# Interface chemistry of an antibody Fv modelled against a cupin

The cupin surface covered by this antibody Fv consists of β-strands and their adjoining loops. It is rich in glutamate, with valine and leucine side chains lying among the acidic ones. Nothing here has been assayed: all structures and effects on binding are a model's predictions.

Target sequence: MSSDSDSDGDTGLDEYAAALADPGLEPGDGEVETAELVVTDDVLVKAFALGPGAELEAHDHPDSTNVFHVLEGTVTVVRGEDEEAIEAPGVVRHDRGVPHGARNETEETVIFTASLCPLPS

Starting Fv: VH: QVQLVESGPALVKPTQTLTLTCSFSGFSLDTRGTAVSWIRQPPGKALEWLALINWNDIPFYSSSLKTRLTISKDTSKSQVVLTMTNMDPVDTATYYCAREKGWFERREAGLDLWGRGTLVTVSS VL: QPVLTQPPSASGTPGQRVTISCSGSSSNVQFNYPSWYQQVPGTAPKLLIYGKNKRASGVPDRFSGSKSATSASLAISGLQSEDEADYYCAASPITIVGGLVFGGGTKLTVL

Structure prediction before any mutation:
Amino acid sequence: MSSDSDSDGDTGLDEYAAALADPGLEPGDGEVETAELVVTDDVLVKAFALGPGAELEAHDHPDSTNVFHVLEGTVTVVRGEDEEAIEAPGVVRHDRGVPHGARNETEETVIFTASLCPLPS
Amino acid sequence: QVQLVESGPALVKPTQTLTLTCSFSGFSLDTRGTAVSWIRQPPGKALEWLALINWNDIPFYSSSLKTRLTISKDTSKSQVVLTMTNMDPVDTATYYCAREKGWFERREAGLDLWGRGTLVTVSS
Amino acid sequence: QPVLTQPPSASGTPGQRVTISCSGSSSNVQFNYPSWYQQVPGTAPKLLIYGKNKRASGVPDRFSGSKSATSASLAISGLQSEDEADYYCAASPITIVGGLVFGGGTKLTVL
């Protein structure tokens, strides 16, 4: 079905454009909004938009590697006691079972994607 | 007319496998962001989500029941099929299929169209 | 597994405003915006509220919702006798996909 097909909005580019260009993600202060951009047999790509002061609580994925791609703004990534501010464009890898969280300590919206392989259950 | 209809009602014996079919019309499950879920409700008890299958043919299952459930769709017949193995009297419930639109966007998603429900009785 | 907790019952008199809460099991679990359902006994559930406080088609504006990170509320203003029903919240955790969790339901009685 979706071999090399660019059928009606099935590609990852179209899903990114919908999440980033259309008003699908407009978090207010302290809010987290998300959209699933790609869902296949073994890959999830999920967009996260964090309003000023928002945070994503620490969590892990025991069976999936999770890669953040920071697309807009600066996100503070939290791993246990360690924190790292990542300015767009940036990438962070979280190995399987590694707890991680995120905070937006800025006054602007932060956008990043989380790409998980394999698809978590 | 836009609708979903569950097969049944059904009477099954303990340990048997239940197969339910949700027949739908007036929409396509191939439309991006569309999904069909199965939900059950034991008599007098709360709703319990079981499984969904999305437009992309990707299934998702309740973690507590996933070893007993299989969901699939047949686009040519406009049907979604749920199979649940090893039925037990505690599985007696009304089973619903329901459509979710905007699953892809999630923050605006809801089960906006429900079937009438079908009673499944598991008797010892 | 994540749990959404609702009070088992609520009541009000016609014309009153009532609220029904829906809370996550702990502050460690963030949920997406909940959807709310009305179920009149003997019938299938009906969608009331979804997304950022959007009302489903045909739902009066006296129904509204609100949300924080781990909790949400359904409010019914101008309570009417036909509002007597069971009410369910449902949401998925932000860190997963596909999973949906229903609250335990609230039986609303109109006195």

Numbering is sequential along each chain and follows no antibody scheme. Each design is compared with the baseline, the best sequence up to that point, which is initially the starting Fv.

## 1. Heavy-chain R107N

Heavy-chain R107N is evaluated for its effect on binding, and the prediction is neutral. In CDR-H3, the arginine hydrogen-bonds to the backbone of target G24, whereas asparagine rests against target E33 and hydrogen-bonds to it. One polar contact appears to compensate for the other, and the baseline keeps arginine.

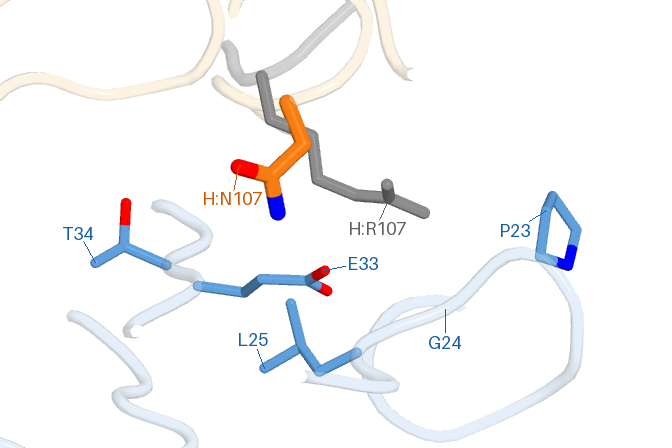
Heavy-chain R107N, with the old side chain gray, the new one orange, and target P23, G24, L25, E33 and T34 blue. Throughout, dashed lines are the polar contacts of just the one model drawn; a bond that most other predictions lack is treated as absent in the text.

## 2. Light-chain I94T

Light-chain I94T, modelled against the target, shows a loss in affinity. Either residue at this CDR-L3 position hydrogen-bonds through its backbone to target K46, but threonine gives up isoleucine's contact with target V32. A smaller, more polar side chain probably covers that valine poorly. Contacts with target V39 and E57 also lapse elsewhere, and the edit is dropped.

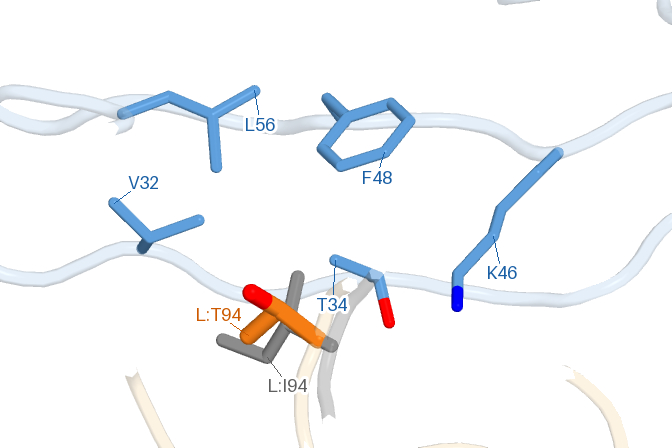
Light-chain I94T among target V32, T34, K46, F48 and L56.

## 3. Heavy-chain F104V

Following heavy-chain F104V, predicted binding is enhanced. The CDR-H3 phenylalanine touches target E15, E36 and L37, while valine retains only the backbone-to-backbone hydrogen bond with E36. In return, heavy-chain R32 gains hydrogen bonds to the backbone of target E36 and L37, and heavy-chain W103 meets E36. The smaller residue may let its neighbours settle against the strand. This design becomes the baseline.

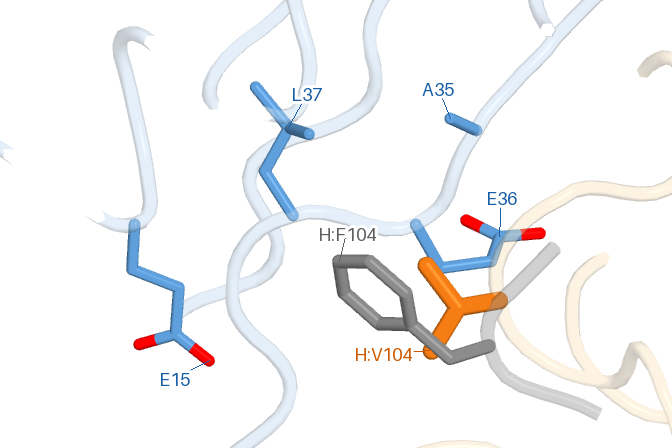
Heavy-chain F104V beside target E15, A35, E36 and L37.

## 4. Heavy-chain R106N

For heavy-chain R106N, the computed effect on binding is favorable. The CDR-H3 arginine lies against target T34 and pairs with it backbone to backbone. Asparagine preserves this, touches target E33, and adds hydrogen bonds to the backbone of target V32 and T34. Its short amide seems well matched to the strand's exposed peptide groups. Although light-chain N32 loses its bond to target T34, the edit is carried forward.

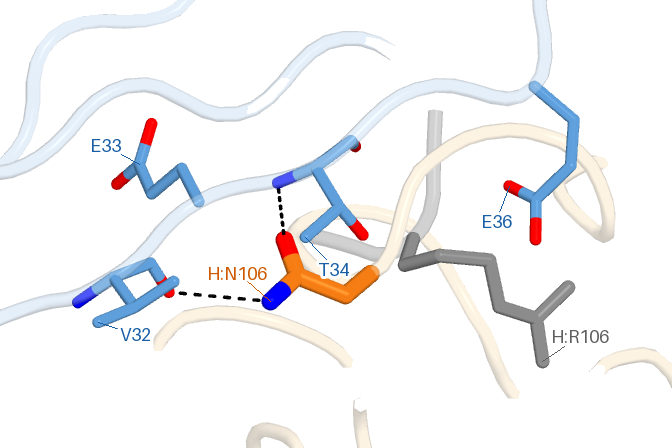
Heavy-chain R106N alongside target V32, E33, T34 and E36.

## 5. Heavy-chain V104F

The reversion heavy-chain V104F shows a large predicted loss in affinity. Phenylalanine touches target E36 and L37 but lacks valine's backbone bond to E36. Heavy-chain R32 and N106 lose hydrogen bonds to target E36 and V32, respectively, and heavy-chain R107 loses a salt bridge to target E33. Phenylalanine did allow the backbone bond in the starting Fv, so its bulk may be harder to accommodate once heavy-chain N106 is present. Valine stays.

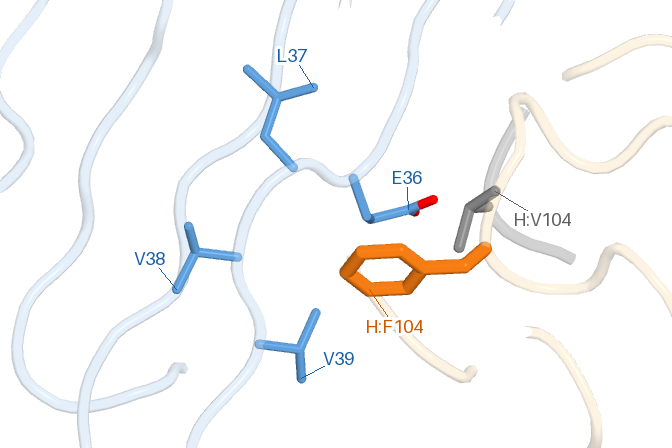
Heavy-chain V104F near target E36, L37, V38 and V39.

## 6. Heavy-chain N106Y

Following heavy-chain N106Y, modelled binding is greatly reduced. Asparagine's hydrogen bonds to target V32 and T34 vanish, and tyrosine only grazes target A35. Light-chain Y33 and K52 also lose polar links to target E33 and E31, respectively. The ring is probably too large to sit where the amide meets the strand, and the baseline is unchanged.

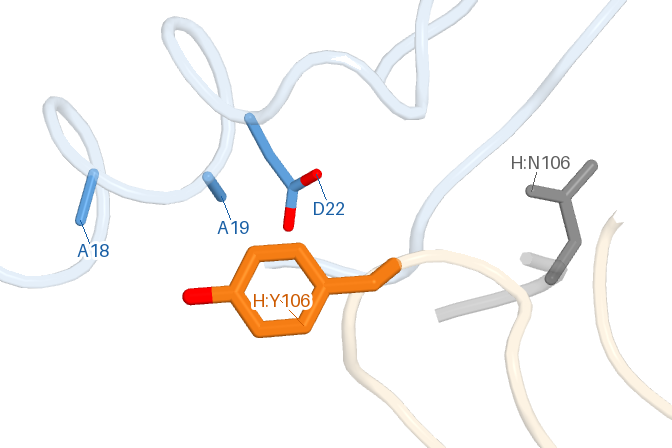
Heavy-chain N106Y, with the old binder laid onto the new pose and target A18, A19 and D22 drawn.

## 7. Light-chain N28L

Light-chain N28L is assessed for its effect on binding, and the prediction is favorable. The CDR-L1 asparagine scarcely reaches target E57, and leucine has no stable target contact, so direct interactions do not explain the gain. Nearby, light-chain S26 and S27 engage target E57 and light-chain F31 meets target G30, while light-chain Q30 and Y33 lose hydrogen bonds. A rearrangement of the loop is a plausible cause. The edit joins the baseline.

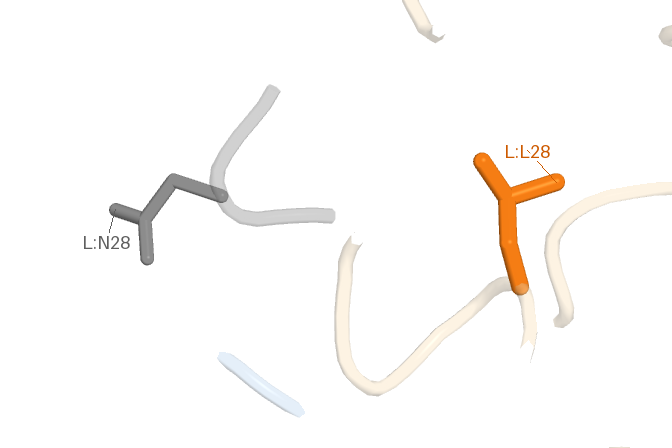
Light-chain N28L, with the old binder laid onto the new pose and no target residue close enough to draw.

## 8. Heavy-chain V104F

Heavy-chain V104F, now modelled with light-chain N28L present, shows a large loss in affinity. Valine contacts target E36 and pairs with its backbone, but the phenylalanine variant cannot be placed reliably on the target. The result agrees with design 5, though it offers no new contacts to interpret. Valine is retained.

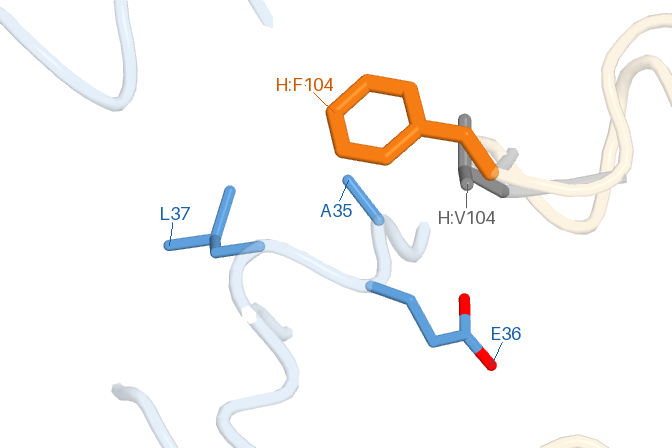
Heavy-chain V104F laid onto the earlier design's pose, beside target A35, E36 and L37.

## 9. Light-chain I96L

After light-chain I96L, predicted binding is essentially unaltered. This CDR-L3 residue hydrogen-bonds to target K46 through its backbone, which likely explains why either isomer serves. Light-chain Y33 loses its packing against target E31 at no evident cost. The baseline keeps isoleucine.

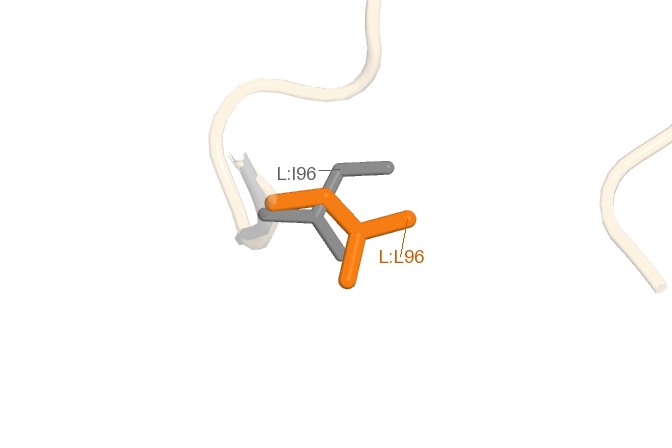
Light-chain I96L, with no target residue near enough to be shown.

## 10. Heavy-chain I58T

For heavy-chain I58T, the computed effect on binding is strongly unfavorable. The CDR-H2 isoleucine lies across target V39, T40 and D41, and with threonine the model finds no dependable arrangement of the complex. One possible reason is that a hydroxyl is costly to bury where a nonpolar side chain had covered V39. The edit is discarded.

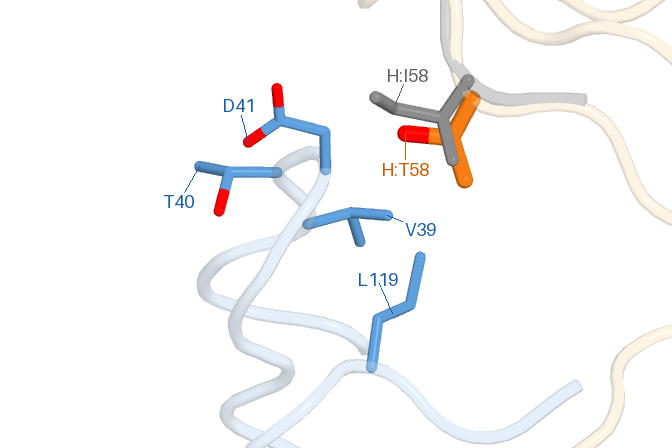
Heavy-chain I58T laid onto the earlier design's pose, with target V39, T40, D41 and L119.

## 11. Heavy-chain N106R

The reversion heavy-chain N106R shows a large predicted loss in affinity. Asparagine hydrogen-bonds to the backbone of target V32 and T34, whereas the arginine variant has no trustworthy placement. As design 4 suggests, a short amide seems to serve better here than a long cation, despite the acidic surroundings. Earlier designs accommodate arginine, however, and the contacts do not explain the size of this loss. Asparagine stays.

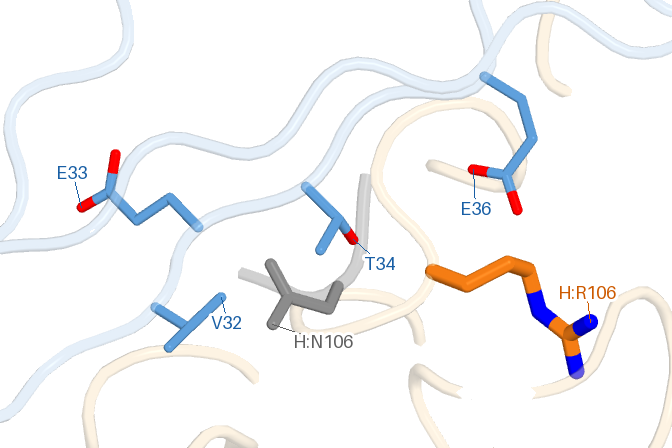
Heavy-chain N106R laid onto the earlier design's pose, with target V32, E33, T34 and E36.

## 12. Light-chain S27Y

Following light-chain S27Y, modelled binding is reduced. The CDR-L1 serine touches target E57 and hydrogen-bonds to it. Tyrosine spreads over target L56 and E57 and bonds to the E57 backbone instead. The added surface apparently does not replace a small hydroxyl suited to the carboxylate, so serine is kept.

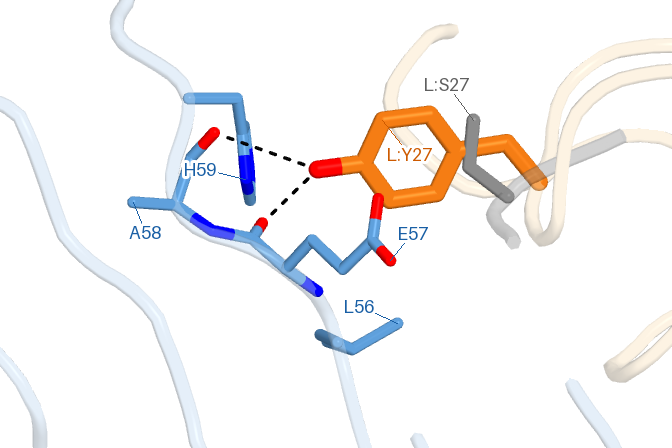
Light-chain S27Y next to target L56, E57, A58 and H59.

## 13. Light-chain V97F

Light-chain V97F is evaluated for its effect on binding, and the prediction is unfavorable. The CDR-L3 valine sits against target E36 and L44. Phenylalanine keeps L44 and reaches target H61, L116 and P120 but leaves E36, while heavy-chain K66 gains a bond to the backbone of target S121. A compact fit beside E36 may matter more than this wider reach. The edit is not adopted.

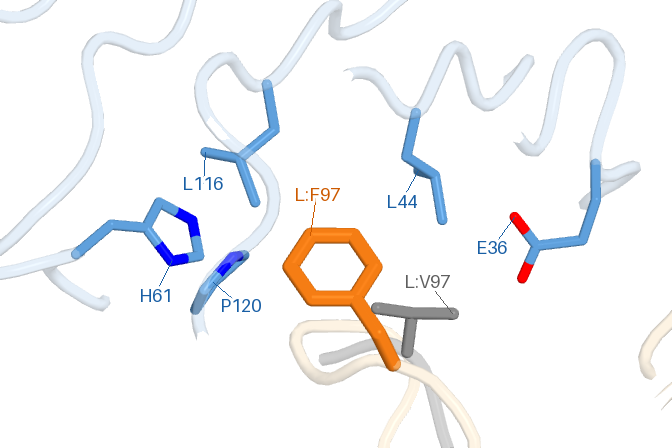
Light-chain V97F among target E36, L44, H61, L116 and P120.

## 14. Heavy-chain V104P

Heavy-chain V104P, modelled against the target, shows a large loss in affinity. Valine pairs with the backbone of target E36, whereas proline yields no convincing complex. Proline has no amide hydrogen and restricts backbone geometry, and either property could prevent that pairing. The baseline stands.

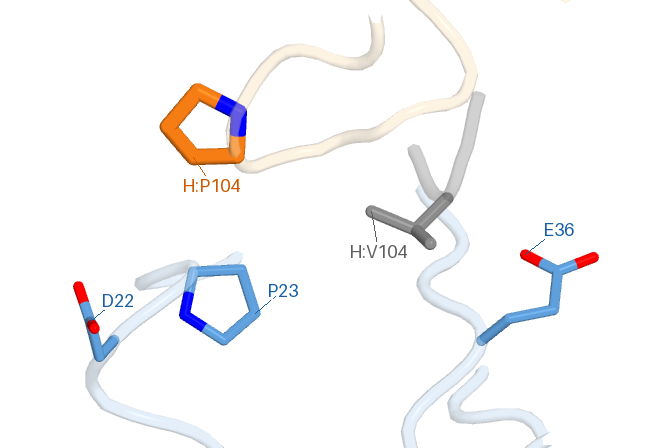
Heavy-chain V104P laid onto the earlier design's pose, with target D22, P23 and E36.

## 15. Light-chain F31H

After light-chain F31H, predicted binding is reduced. Both rings at this CDR-L1 position contact target G30, V32, A54 and E55, and histidine adds hydrogen bonds to the backbone of G30 and V32. These may not repay the cost of burying a polar ring beside valine and alanine. Heavy-chain R107 also loses its bond to target P23, and light-chain K52 its packing against target E33. Phenylalanine remains.

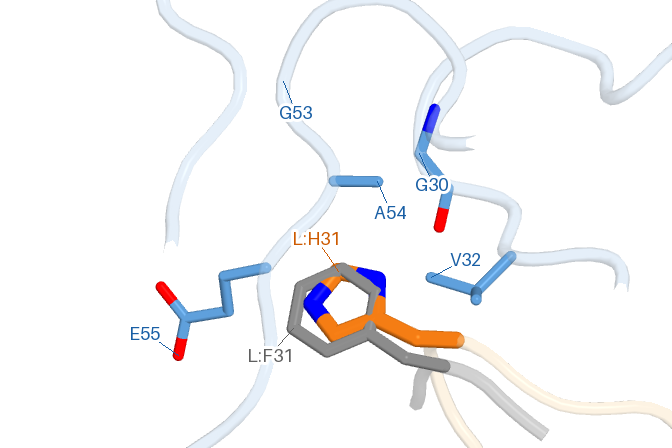
Light-chain F31H against target G30, V32, G53, A54 and E55.

## 16. Heavy-chain I58V

For heavy-chain I58V, the computed effect on binding is neutral. Valine still covers target V39 and T40, although it no longer reaches D41. Because valine and threonine have nearly the same shape, comparison with design 10 suggests that nonpolar character matters more here than length. The baseline keeps isoleucine.

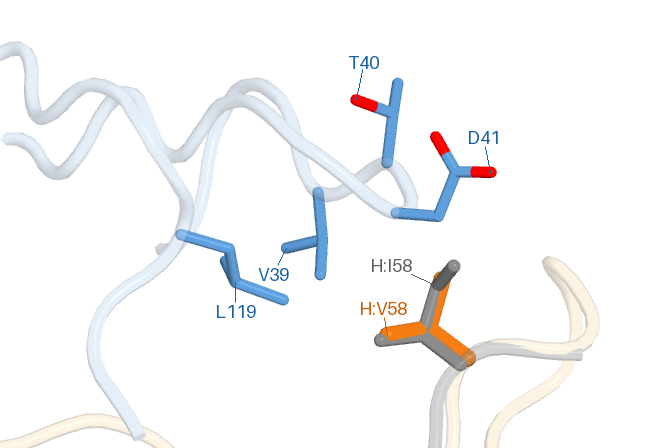
Heavy-chain I58V beside target V39, T40, D41 and L119.

## The resulting Fv and the target's preferences

The best sequence is design 7, which carries heavy-chain F104V + R106N and light-chain N28L. Its predicted binding is far better than that of the starting Fv, and its interface is modelled with confidence.

Final Fv: VH: QVQLVESGPALVKPTQTLTLTCSFSGFSLDTRGTAVSWIRQPPGKALEWLALINWNDIPFYSSSLKTRLTISKDTSKSQVVLTMTNMDPVDTATYYCAREKGWVENREAGLDLWGRGTLVTVSS VL: QPVLTQPPSASGTPGQRVTISCSGSSSLVQFNYPSWYQQVPGTAPKLLIYGKNKRASGVPDRFSGSKSATSASLAISGLQSEDEADYYCAASPITIVGGLVFGGGTKLTVL

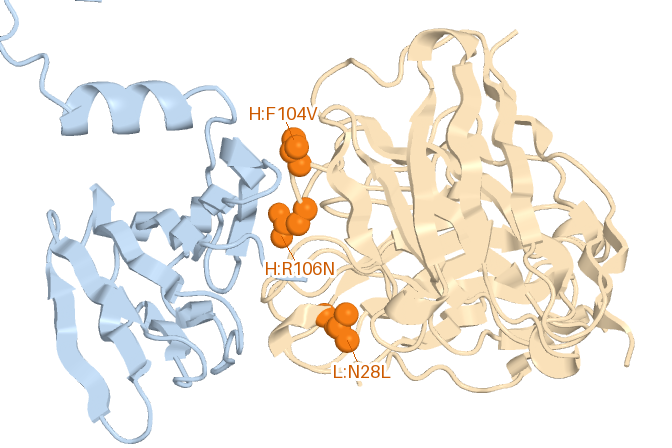
The whole final complex, with the target pale blue, the binder pale orange, and side chains that differ from the start as orange spheres.

The predictions favor a CDR-H3 that hydrogen-bonds along the backbone of the target strand from V32 to E36. Of the residues tried, compact valine suits heavy-chain position 104, and the short amide of asparagine suits position 106. Heavy-chain R107 and light-chain K52 form salt bridges with nearby target glutamates, although asparagine does about as well at heavy-chain 107.

Around this strand, the predictions favor nonpolar side chains: isoleucine or valine at heavy-chain 58 over target V39, light-chain I94 and F31 around target V32, and the small light-chain V97 beside target E36 and L44. Serine is preferred at light-chain 27, facing target E57, and leucine at light-chain 28 appears to help indirectly. Light-chain 96 contributes through its backbone and accepts isoleucine or leucine.

The largest predicted penalties come from phenylalanine or proline at heavy-chain 104, tyrosine or arginine at heavy-chain 106, and threonine at heavy-chain 58. The predictions also disfavor more polar residues at light-chain 31 and 94 and aromatic bulk at light-chain 27 and 97, even where these add contacts.